Side-chain replacements in a minibinder against a Cytophagales tetratricopeptide repeat protein

Target sequence: MSTLDDLFARLREASTPTEIEALQDGIWQIWLMTGHPLLDKYLESGMRAMAAGDYTLAIREFSFLIDASPDYAEGWNKRATAHYLRGEYRASLDDARQTLRLEPRHFGALSGRATMLLHLGDVAGSLRALQRLEHLCPNWPGLQTRLRDLRDQLDEPGL

Starting binder sequence (63 residues): MKTFEELEEEAKNVPDFAPNIAHDFKLLLRSMEADGDVSPEEVEEVAQSMIKILEKVIEDLES

Modelled complex:
């Protein structure tokens, strides 16, 4: 069992918010590794731009990161985040899809997908994305309440 | 006024996108604080921007 597989197995069984946070942090540290100093520079510059609210620059920098390393799932996830912050929900979904192709257990991309689909009016799609997240981490704080809310929306449409 | 740490704690209780963004911002703040070429004023400006962004995200996700 790989280190990543072991952390996800523990995440599936985790019962407290403190446990979940620690496991998520461990998984994220693995995902963030680029293995290359030049990729680290694109990642950091994109992150600085995003944190400063310059989403256009962030998207450009993350696009350089993706172009240099298209197999690096976190590059696509960062660009999906920048697209979301710029209000570009379909572009964010496209990048989240690429993240999930490379890393099917990417809980950040699953929650991003659920958010974007809800913005686009696809309540059923949003629910399905969060059900995938539930399979990975059933005790994620607030998740069961959100699942209930989405199910209620599907049962009583028209509001 | 909420601090970044208070917003980070709020993000943990929202199941959607907020924890991912808060985690990214936390790591960036630590990196900037350790960088000798980044002034404390610059760190503070970025932190205030992060606070505004995260407040908006949490509000969006709770609506």
């Amino acid at each position: 069992m790989s280190t990543l597989d072991d952390l996800f197995a523990r995440l599936r069984e985790a019962s407290t918010p403190t446990e979940i946070e620690a496991l998520q942090d461990g998984i994220w540290q693995i995902w963030l590794m680029t293995g290359h100093p030049l990729l680290d520079k694109y990642l950091e510059s994109g992150m600085r731009a995003m944190a400063a609210g310059d989403y256009t620059l962030a998207i450009r920098e993350f696009s350089f990161l993706i172009d240099a390393s298209p197999d690096y799932a976190e590059g696509w996830n960062k660009r999906a985040t920048a697209h979301y912050l710029r209000g570009e929900y379909r572009a964010s979904l496209d990048d989240a899809r690429q993240t999930l192709r490379l890393e099917p257990r990417h809980f950040g991309a699953l929650s991003g997908r659920a958010t974007m689909l809800l913005h686009l009016g696809d309540v059923a799609g949003s629910l399905r994305a969060l059900q995938r997240l539930e399979h990975l981490c059933p005790n994620w704080p607030g998740l069961q309440t959100r699942l209930r809310d989405l199910r209620d929306q599907l049962d009583e449409p028209g509001l | 006024m909420k601090t970044f740490e208070e917003l980070e704690e709020e993000a943990k209780n929202v199941p959607d996108f907020a924890p991912n963004i808060a985690h990214d911002f936390k790591l960036l703040l630590r990196s900037m604080e350790a960088d000798g070429d980044v002034s404390p004023e610059e760190v503070e400006e970025v932190a205030q921007s992060m606070i505004k962004i995260l407040e908006k995200v949490i509000e969006d996700l709770e609506s």

The site on the target, a tetratricopeptide repeat protein from Cytophagales, was mostly helical. Target M47, A51, T81, Y84, L85 and M116 offered a largely nonpolar surface, with basic R48, K78 and R146 also in reach. The binder met this site mainly through helices 2 and 3 and the loop preceding helix 2.

All structures and outcomes described here were computed, and none was measured. Each round compared a variant with the incumbent, the best design up to that point.

In round 1, L61E yielded a binder predicted to grip the target more firmly than the starting design. In helix 3, leucine had rested against target T115 and made a backbone hydrogen bond to target R146. Glutamate kept the T115 contact, gave up that bond and hydrogen-bonded to target Y84, taking over from binder D60. A polar side chain plausibly suited these hydroxyl-bearing neighbours, although packing also shifted elsewhere. L61E was carried forward.

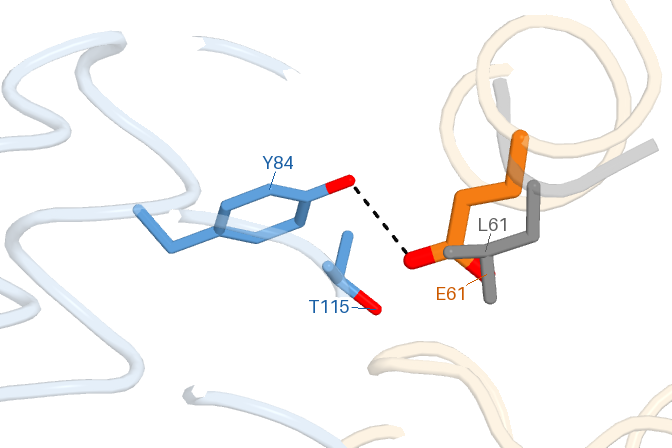
L61E with target Y84 and T115, showing the old side chain in gray, the new one in orange and target residues in blue. The close-ups each come from a single predicted structure, whose polar contacts are dashed; the text follows the consensus of the predictions, so the two can differ.

Round 2 placed F25Y in the binder, and predicted affinity fell far below the incumbent's. Both rings at this helix 2 position lay against target A51, so the contacts did not explain the loss. One possibility is that the added hydroxyl was buried without a hydrogen-bonding partner.

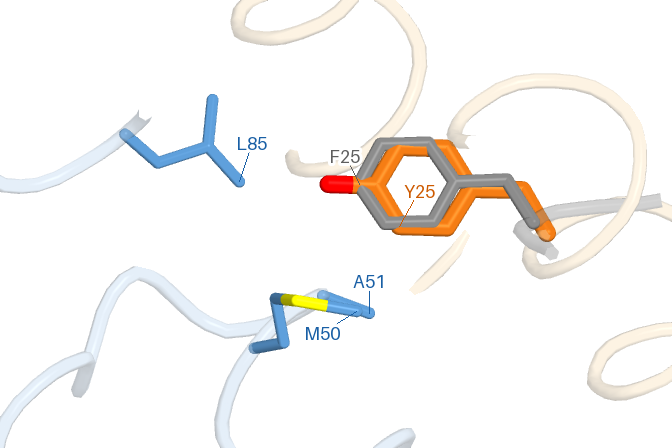
F25Y with target M50, A51 and L85.

Round 3 assessed V46M, which was predicted to perform like the incumbent. Valine in helix 3 had only grazed target A51, whereas the longer methionine settled against target A51 and A52. The extra contact brought no evident benefit, and valine was retained.

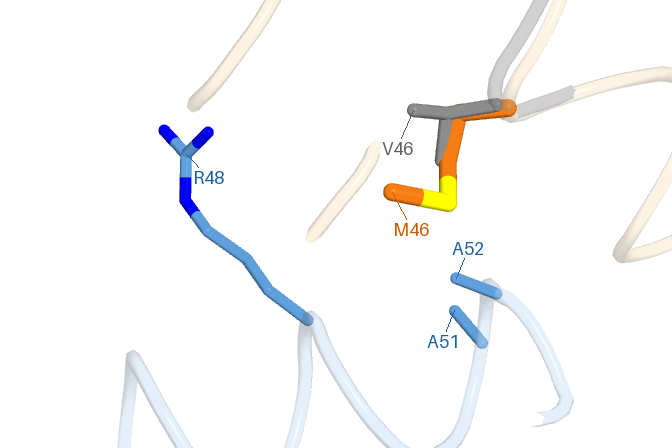
V46M with target R48, A51 and A52.

In round 4, P15E+F17A appeared strongly unfavorable to modelled binding. Binder F17, in helix 2, had spanned target T81, Y84, G112 and M116, of which alanine reached only Y84. In the loop, glutamate lost proline's contacts with target G142 and L143, lying instead along target T145 and R146 and close to the like-charged target D149. Lost packing and repulsion could both have contributed, but their effects were not separated.

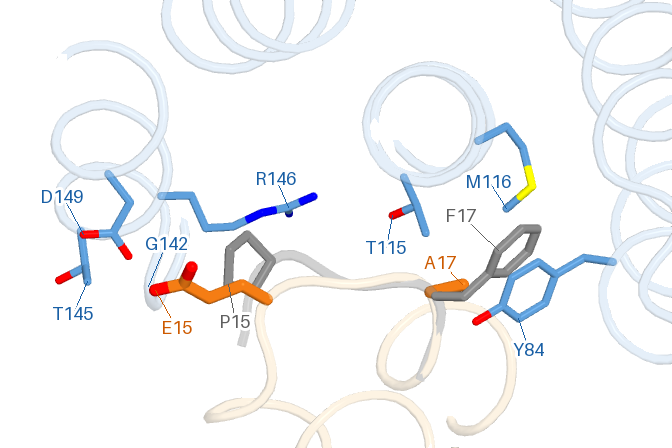
P15E+F17A, with the old binder laid onto the new pose, beside target Y84, M116, G142, R146 and D149.

In round 5, F17S+I21T gave a binder expected to hold the target far less firmly than the incumbent. Serine at position 17 kept only the contact with target Y84. One turn along helix 2, isoleucine had touched target T81, Y84 and L85, while threonine scarcely reached T81. The smaller, polar pair probably left this nonpolar patch poorly filled.

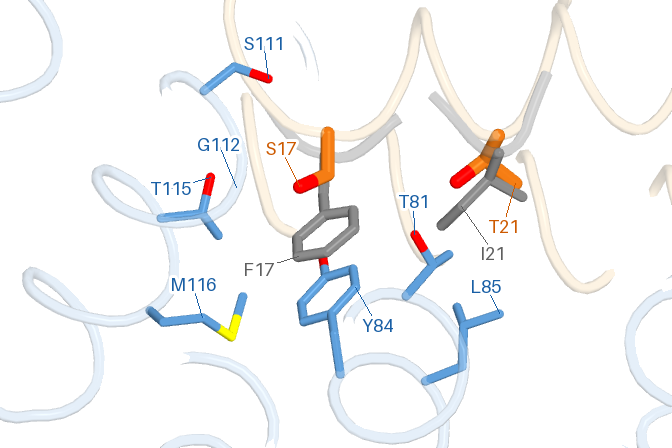
F17S+I21T with target T81, Y84, L85, G112 and M116.

Round 6 introduced N20Q+L28V in helix 2, and predicted affinity increased. Asparagine had hydrogen-bonded to the backbone of target G108; glutamine, one methylene longer, bonded to target N77 and T81 instead. Valine preserved leucine's contacts with target M47 and R48 and added target A51, while nearby binder S31 gained hydrogen bonds to target E44 and R48. Longer polar reach, a closer fit or both may have helped. The pair entered the incumbent together.

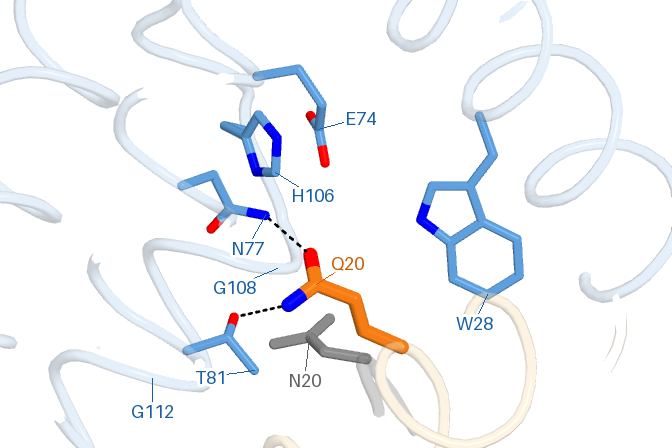
N20Q with target W28, N77, T81 and G108.

Round 7 assessed E61F, and the binder's computed performance resembled the incumbent's. In this incumbent, binder E61 engaged the target only through a backbone hydrogen bond to R146. Phenylalanine leaned against that same arginine, and binder D16 lost its salt bridge to it. With the glutamate side chain unengaged, there may have been little to lose. Glutamate was kept.

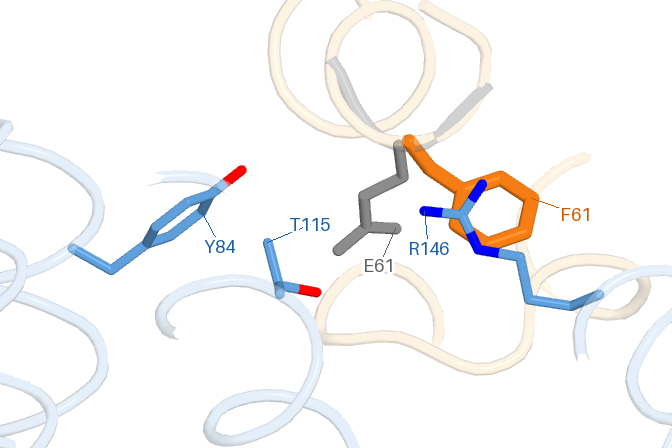
E61F with target Y84, T115 and R146.

In round 8, S31N seemed inconsequential for predicted binding. Serine in helix 2 had hydrogen-bonded to target E44 and R48, whereas asparagine found no lasting partner. Those bonds were apparently worth little, as is common when water can satisfy the same groups. The incumbent was unchanged.

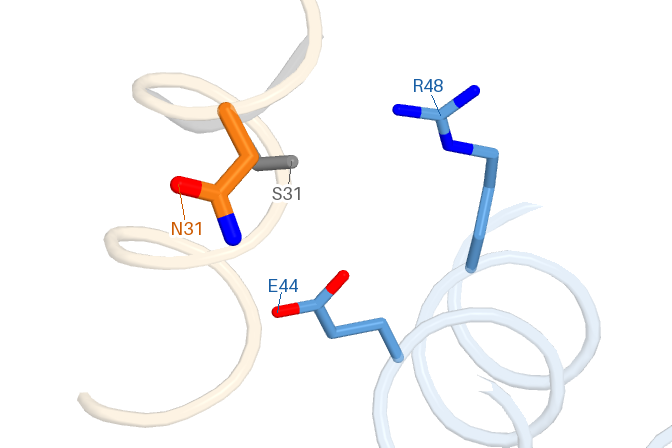
S31N with target E44 and R48.

In round 9, V57F produced a binder with a much weaker predicted grip than the incumbent. Valine in helix 3 had sat against target Y84, and phenylalanine reached target L85 as well. Elsewhere, however, binder P15 and S49 lost hydrogen bonds to target S111 and A52, respectively, and binder D16 lost its salt bridge to target R146, although binder E61 gained one. The bulky ring may have shifted how the binder was seated.

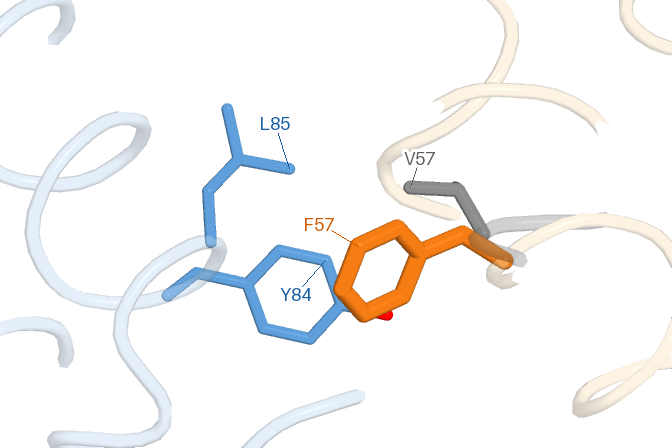
V57F with target Y84 and L85.

Round 10 placed K12Y+I53R in the binder, and computed affinity decreased relative to the incumbent. In helix 1, tyrosine exchanged lysine's salt bridge to target E21 for a hydrogen bond to target D25 and added contact with target Q24 and W28. In helix 3, arginine replaced isoleucine's nonpolar contacts with target Y55 and L85 by hydrogen bonds to Y55 and the backbone of target M50 and A51. The new bonds may not have repaid the lost charge pair or packing, but neither replacement could be blamed alone.

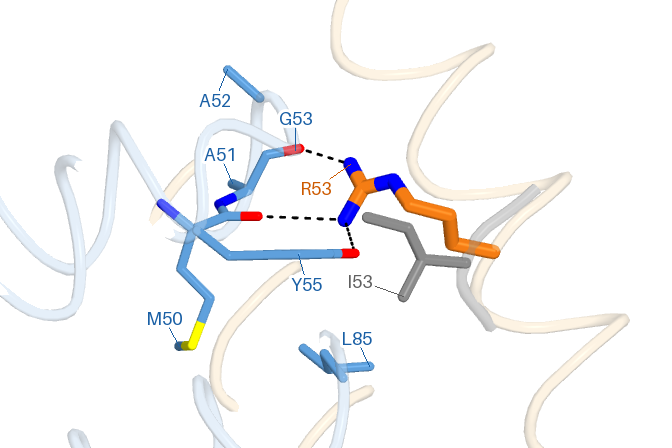
I53R with target M50, A51, Y55 and L85.

Round 11 assessed S31D, which performed about as well as the incumbent in the predictions. Aspartate gave up serine's hydrogen bonds to target E44 and R48 and put a negative charge near E44. Together with S31N, this suggested a tolerant position. Serine stayed.

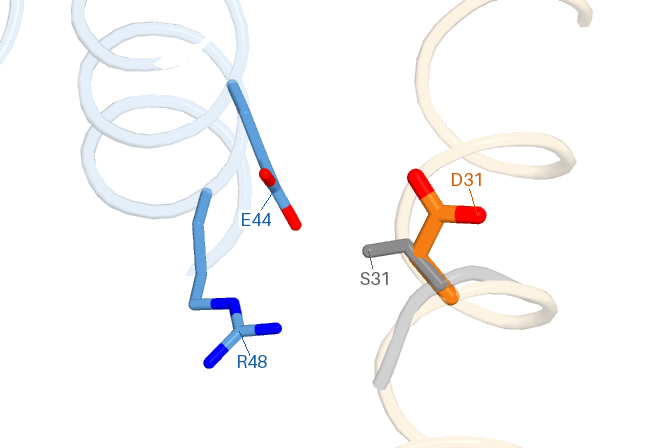
S31D with target E44 and R48.

In round 12, F25V appeared highly unfavorable to predicted binding. Phenylalanine had covered target A51, whereas valine made no persistent contact with the target. Since tyrosine had also fared badly, position 25 seemed to need both the reach of a ring and a wholly nonpolar tip.

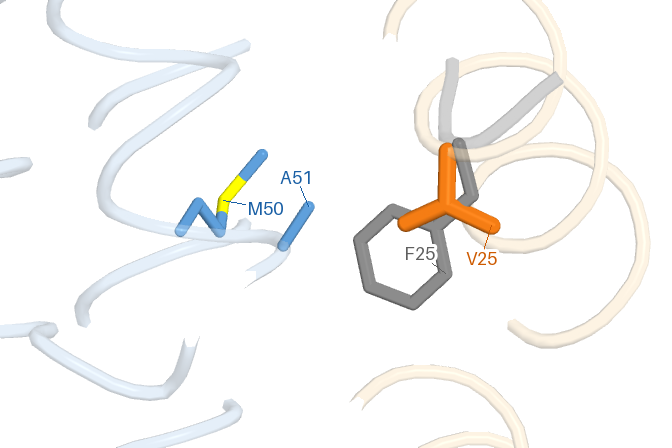
F25V with target M50 and A51.

In round 13, D16G yielded a binder predicted to hold the target more firmly than the incumbent. This loop position lost its salt bridge to target R146 and made a backbone hydrogen bond to target S111, while the backbone of binder P15 switched from S111 to R146. Binder Q20 gained a hydrogen bond to the backbone of target G108, and binder I21 regained contact with target L85. Glycine's small size and flexibility may have let the loop and adjoining helix settle better. D16G was carried forward.

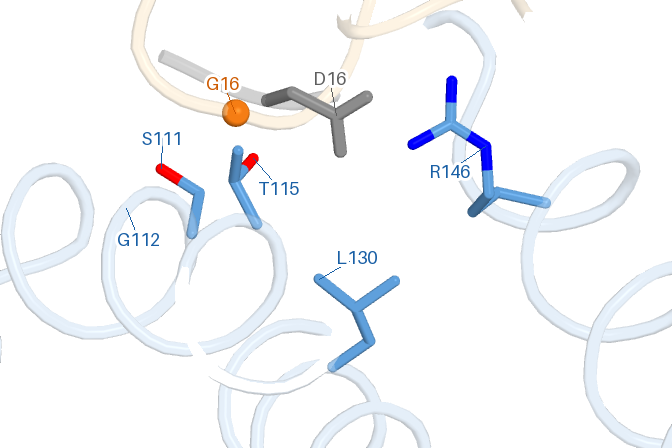
D16G with target S111, T115 and R146.

Round 14 introduced H23Y+D60S, and predicted affinity roughly matched the incumbent's. In helix 2, tyrosine kept histidine's contact with target W28 and added hydrogen bonds to target D25 and Q29. In helix 3, serine lost aspartate's hydrogen bonds to target Y84 and H119. A gain may have offset a loss, or both may have been negligible; neither replacement was adopted.

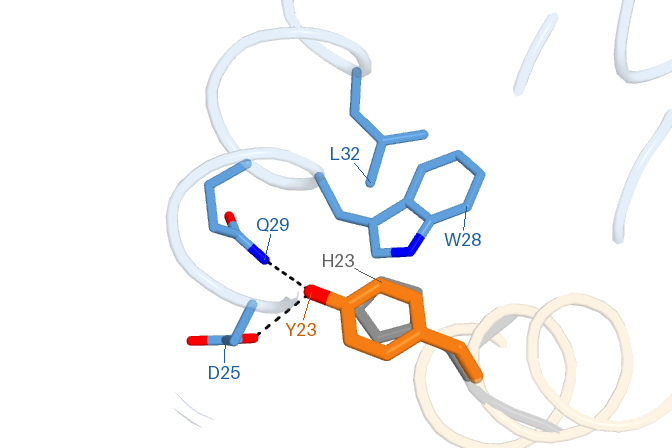
H23Y with target D25, W28 and Q29.

Round 15 assessed P15L+P19S, and the binder was expected to perform like the incumbent. Leucine in the loop lay against target G142, L143 and R146, covering much the same surface as proline without its backbone hydrogen bond. Binder P19, in helix 2, had only brushed target W28, and serine there had no regular partner. Neither proline seemed essential, though both were retained.

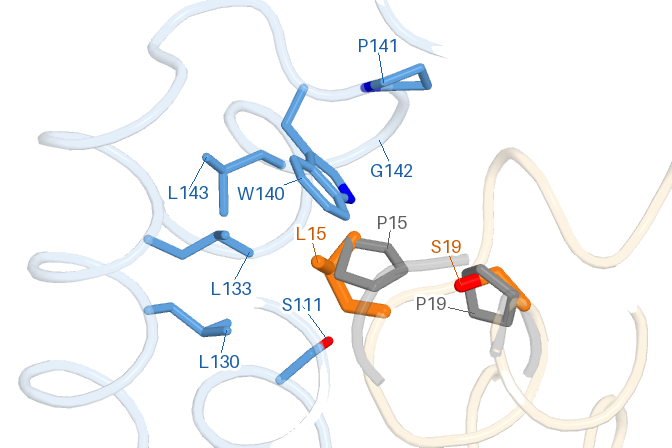
P15L+P19S with target W140, P141, G142 and L143.

In round 16, H23R seemed to make little difference to modelled binding. Arginine stayed against target W28, as histidine had, and added a salt bridge to target D25 and a hydrogen bond to target Q24. The cost of desolvating and ordering a long charged side chain may have absorbed any gain. Histidine was kept.

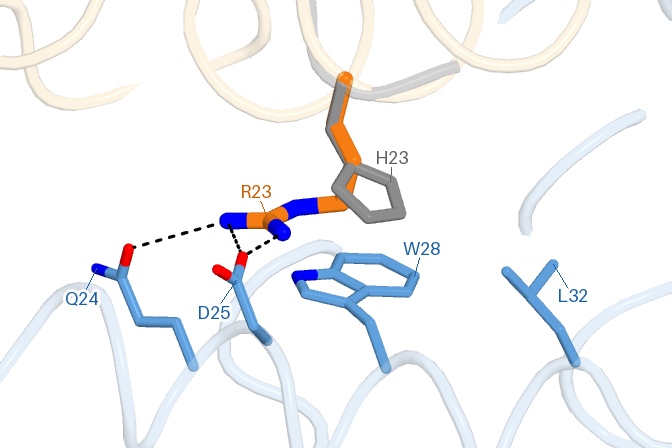
H23R with target Q24, D25 and W28.

In round 17, E61F, now on the background containing D16G, gave a binder predicted to grip less firmly than the incumbent. Here glutamate had touched and hydrogen-bonded to target T115. Phenylalanine turned to target L130 and R146 instead, and binder F17 lost contact with target T115 and M116. The contrast with round 7 suggested that the same replacement became costly once the glutamate side chain had a partner.

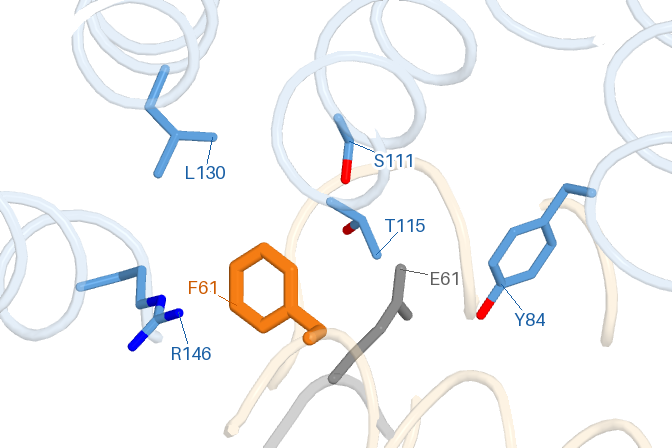
E61F with target T115, L130 and R146.

Round 18 placed E62Q near the end of helix 3, and computed affinity was about level with the incumbent's. Glutamate had made only glancing contact with target R146, and glutamine made none consistently, so this charge probably contributed little. The replacement was not kept.

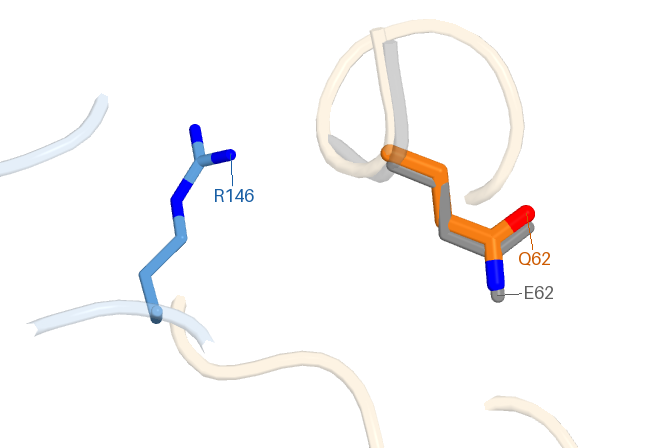
E62Q with target R146.

The best design in the series was the incumbent from round 13, D16G+N20Q+L28V+L61E. It ranked far above the start in predicted binding, and its interface was modelled with confidence.

Final binder sequence: MKTFEELEEEAKNVPGFAPQIAHDFKLVLRSMEADGDVSPEEVEEVAQSMIKILEKVIEDEES

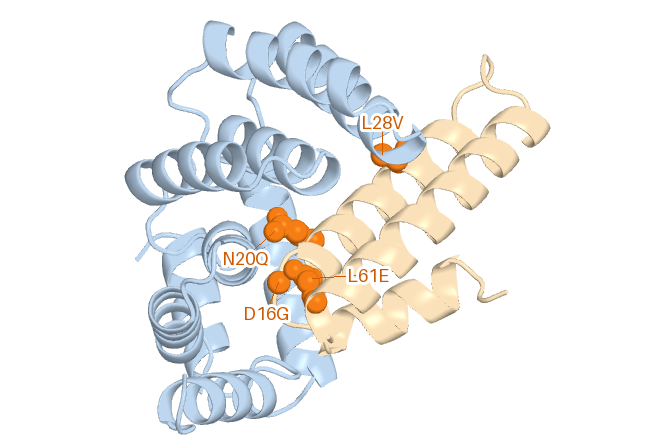
The whole final complex, with the target in pale blue, the binder in pale orange and the side chains changed by D16G+N20Q+L28V+L61E as orange spheres.

Taken together, the predictions favored a closely fitted nonpolar centre. The clearest preferences were for binder F25 over target A51, where both an added hydroxyl and a shorter side chain were costly, and for compact binder V57 rather than a bulky ring beside target Y84. They also favored keeping aromatic F17 and aliphatic I21 and I53 on the binder, against the surface formed by target Y55, T81, Y84, L85 and M116, although these positions were changed only in pairs.

Around that centre, the predictions favored binder glycine at 16 beside target S111, glutamine at 20 near target N77 and G108 together with valine at 28 near target M47 and A51, and glutamate at 61 beside target T115. The salt bridges from binder K12, D24 and D35 to target E21, K78 and R48, respectively, remained in the final model but were not tested individually. Binder positions 23, 31, 46 and 62 tolerated the replacements tried, and extra contacts at 23 and 46 brought no predicted advantage. The changes to avoid were those that shrank, crowded or added polarity to the nonpolar centre.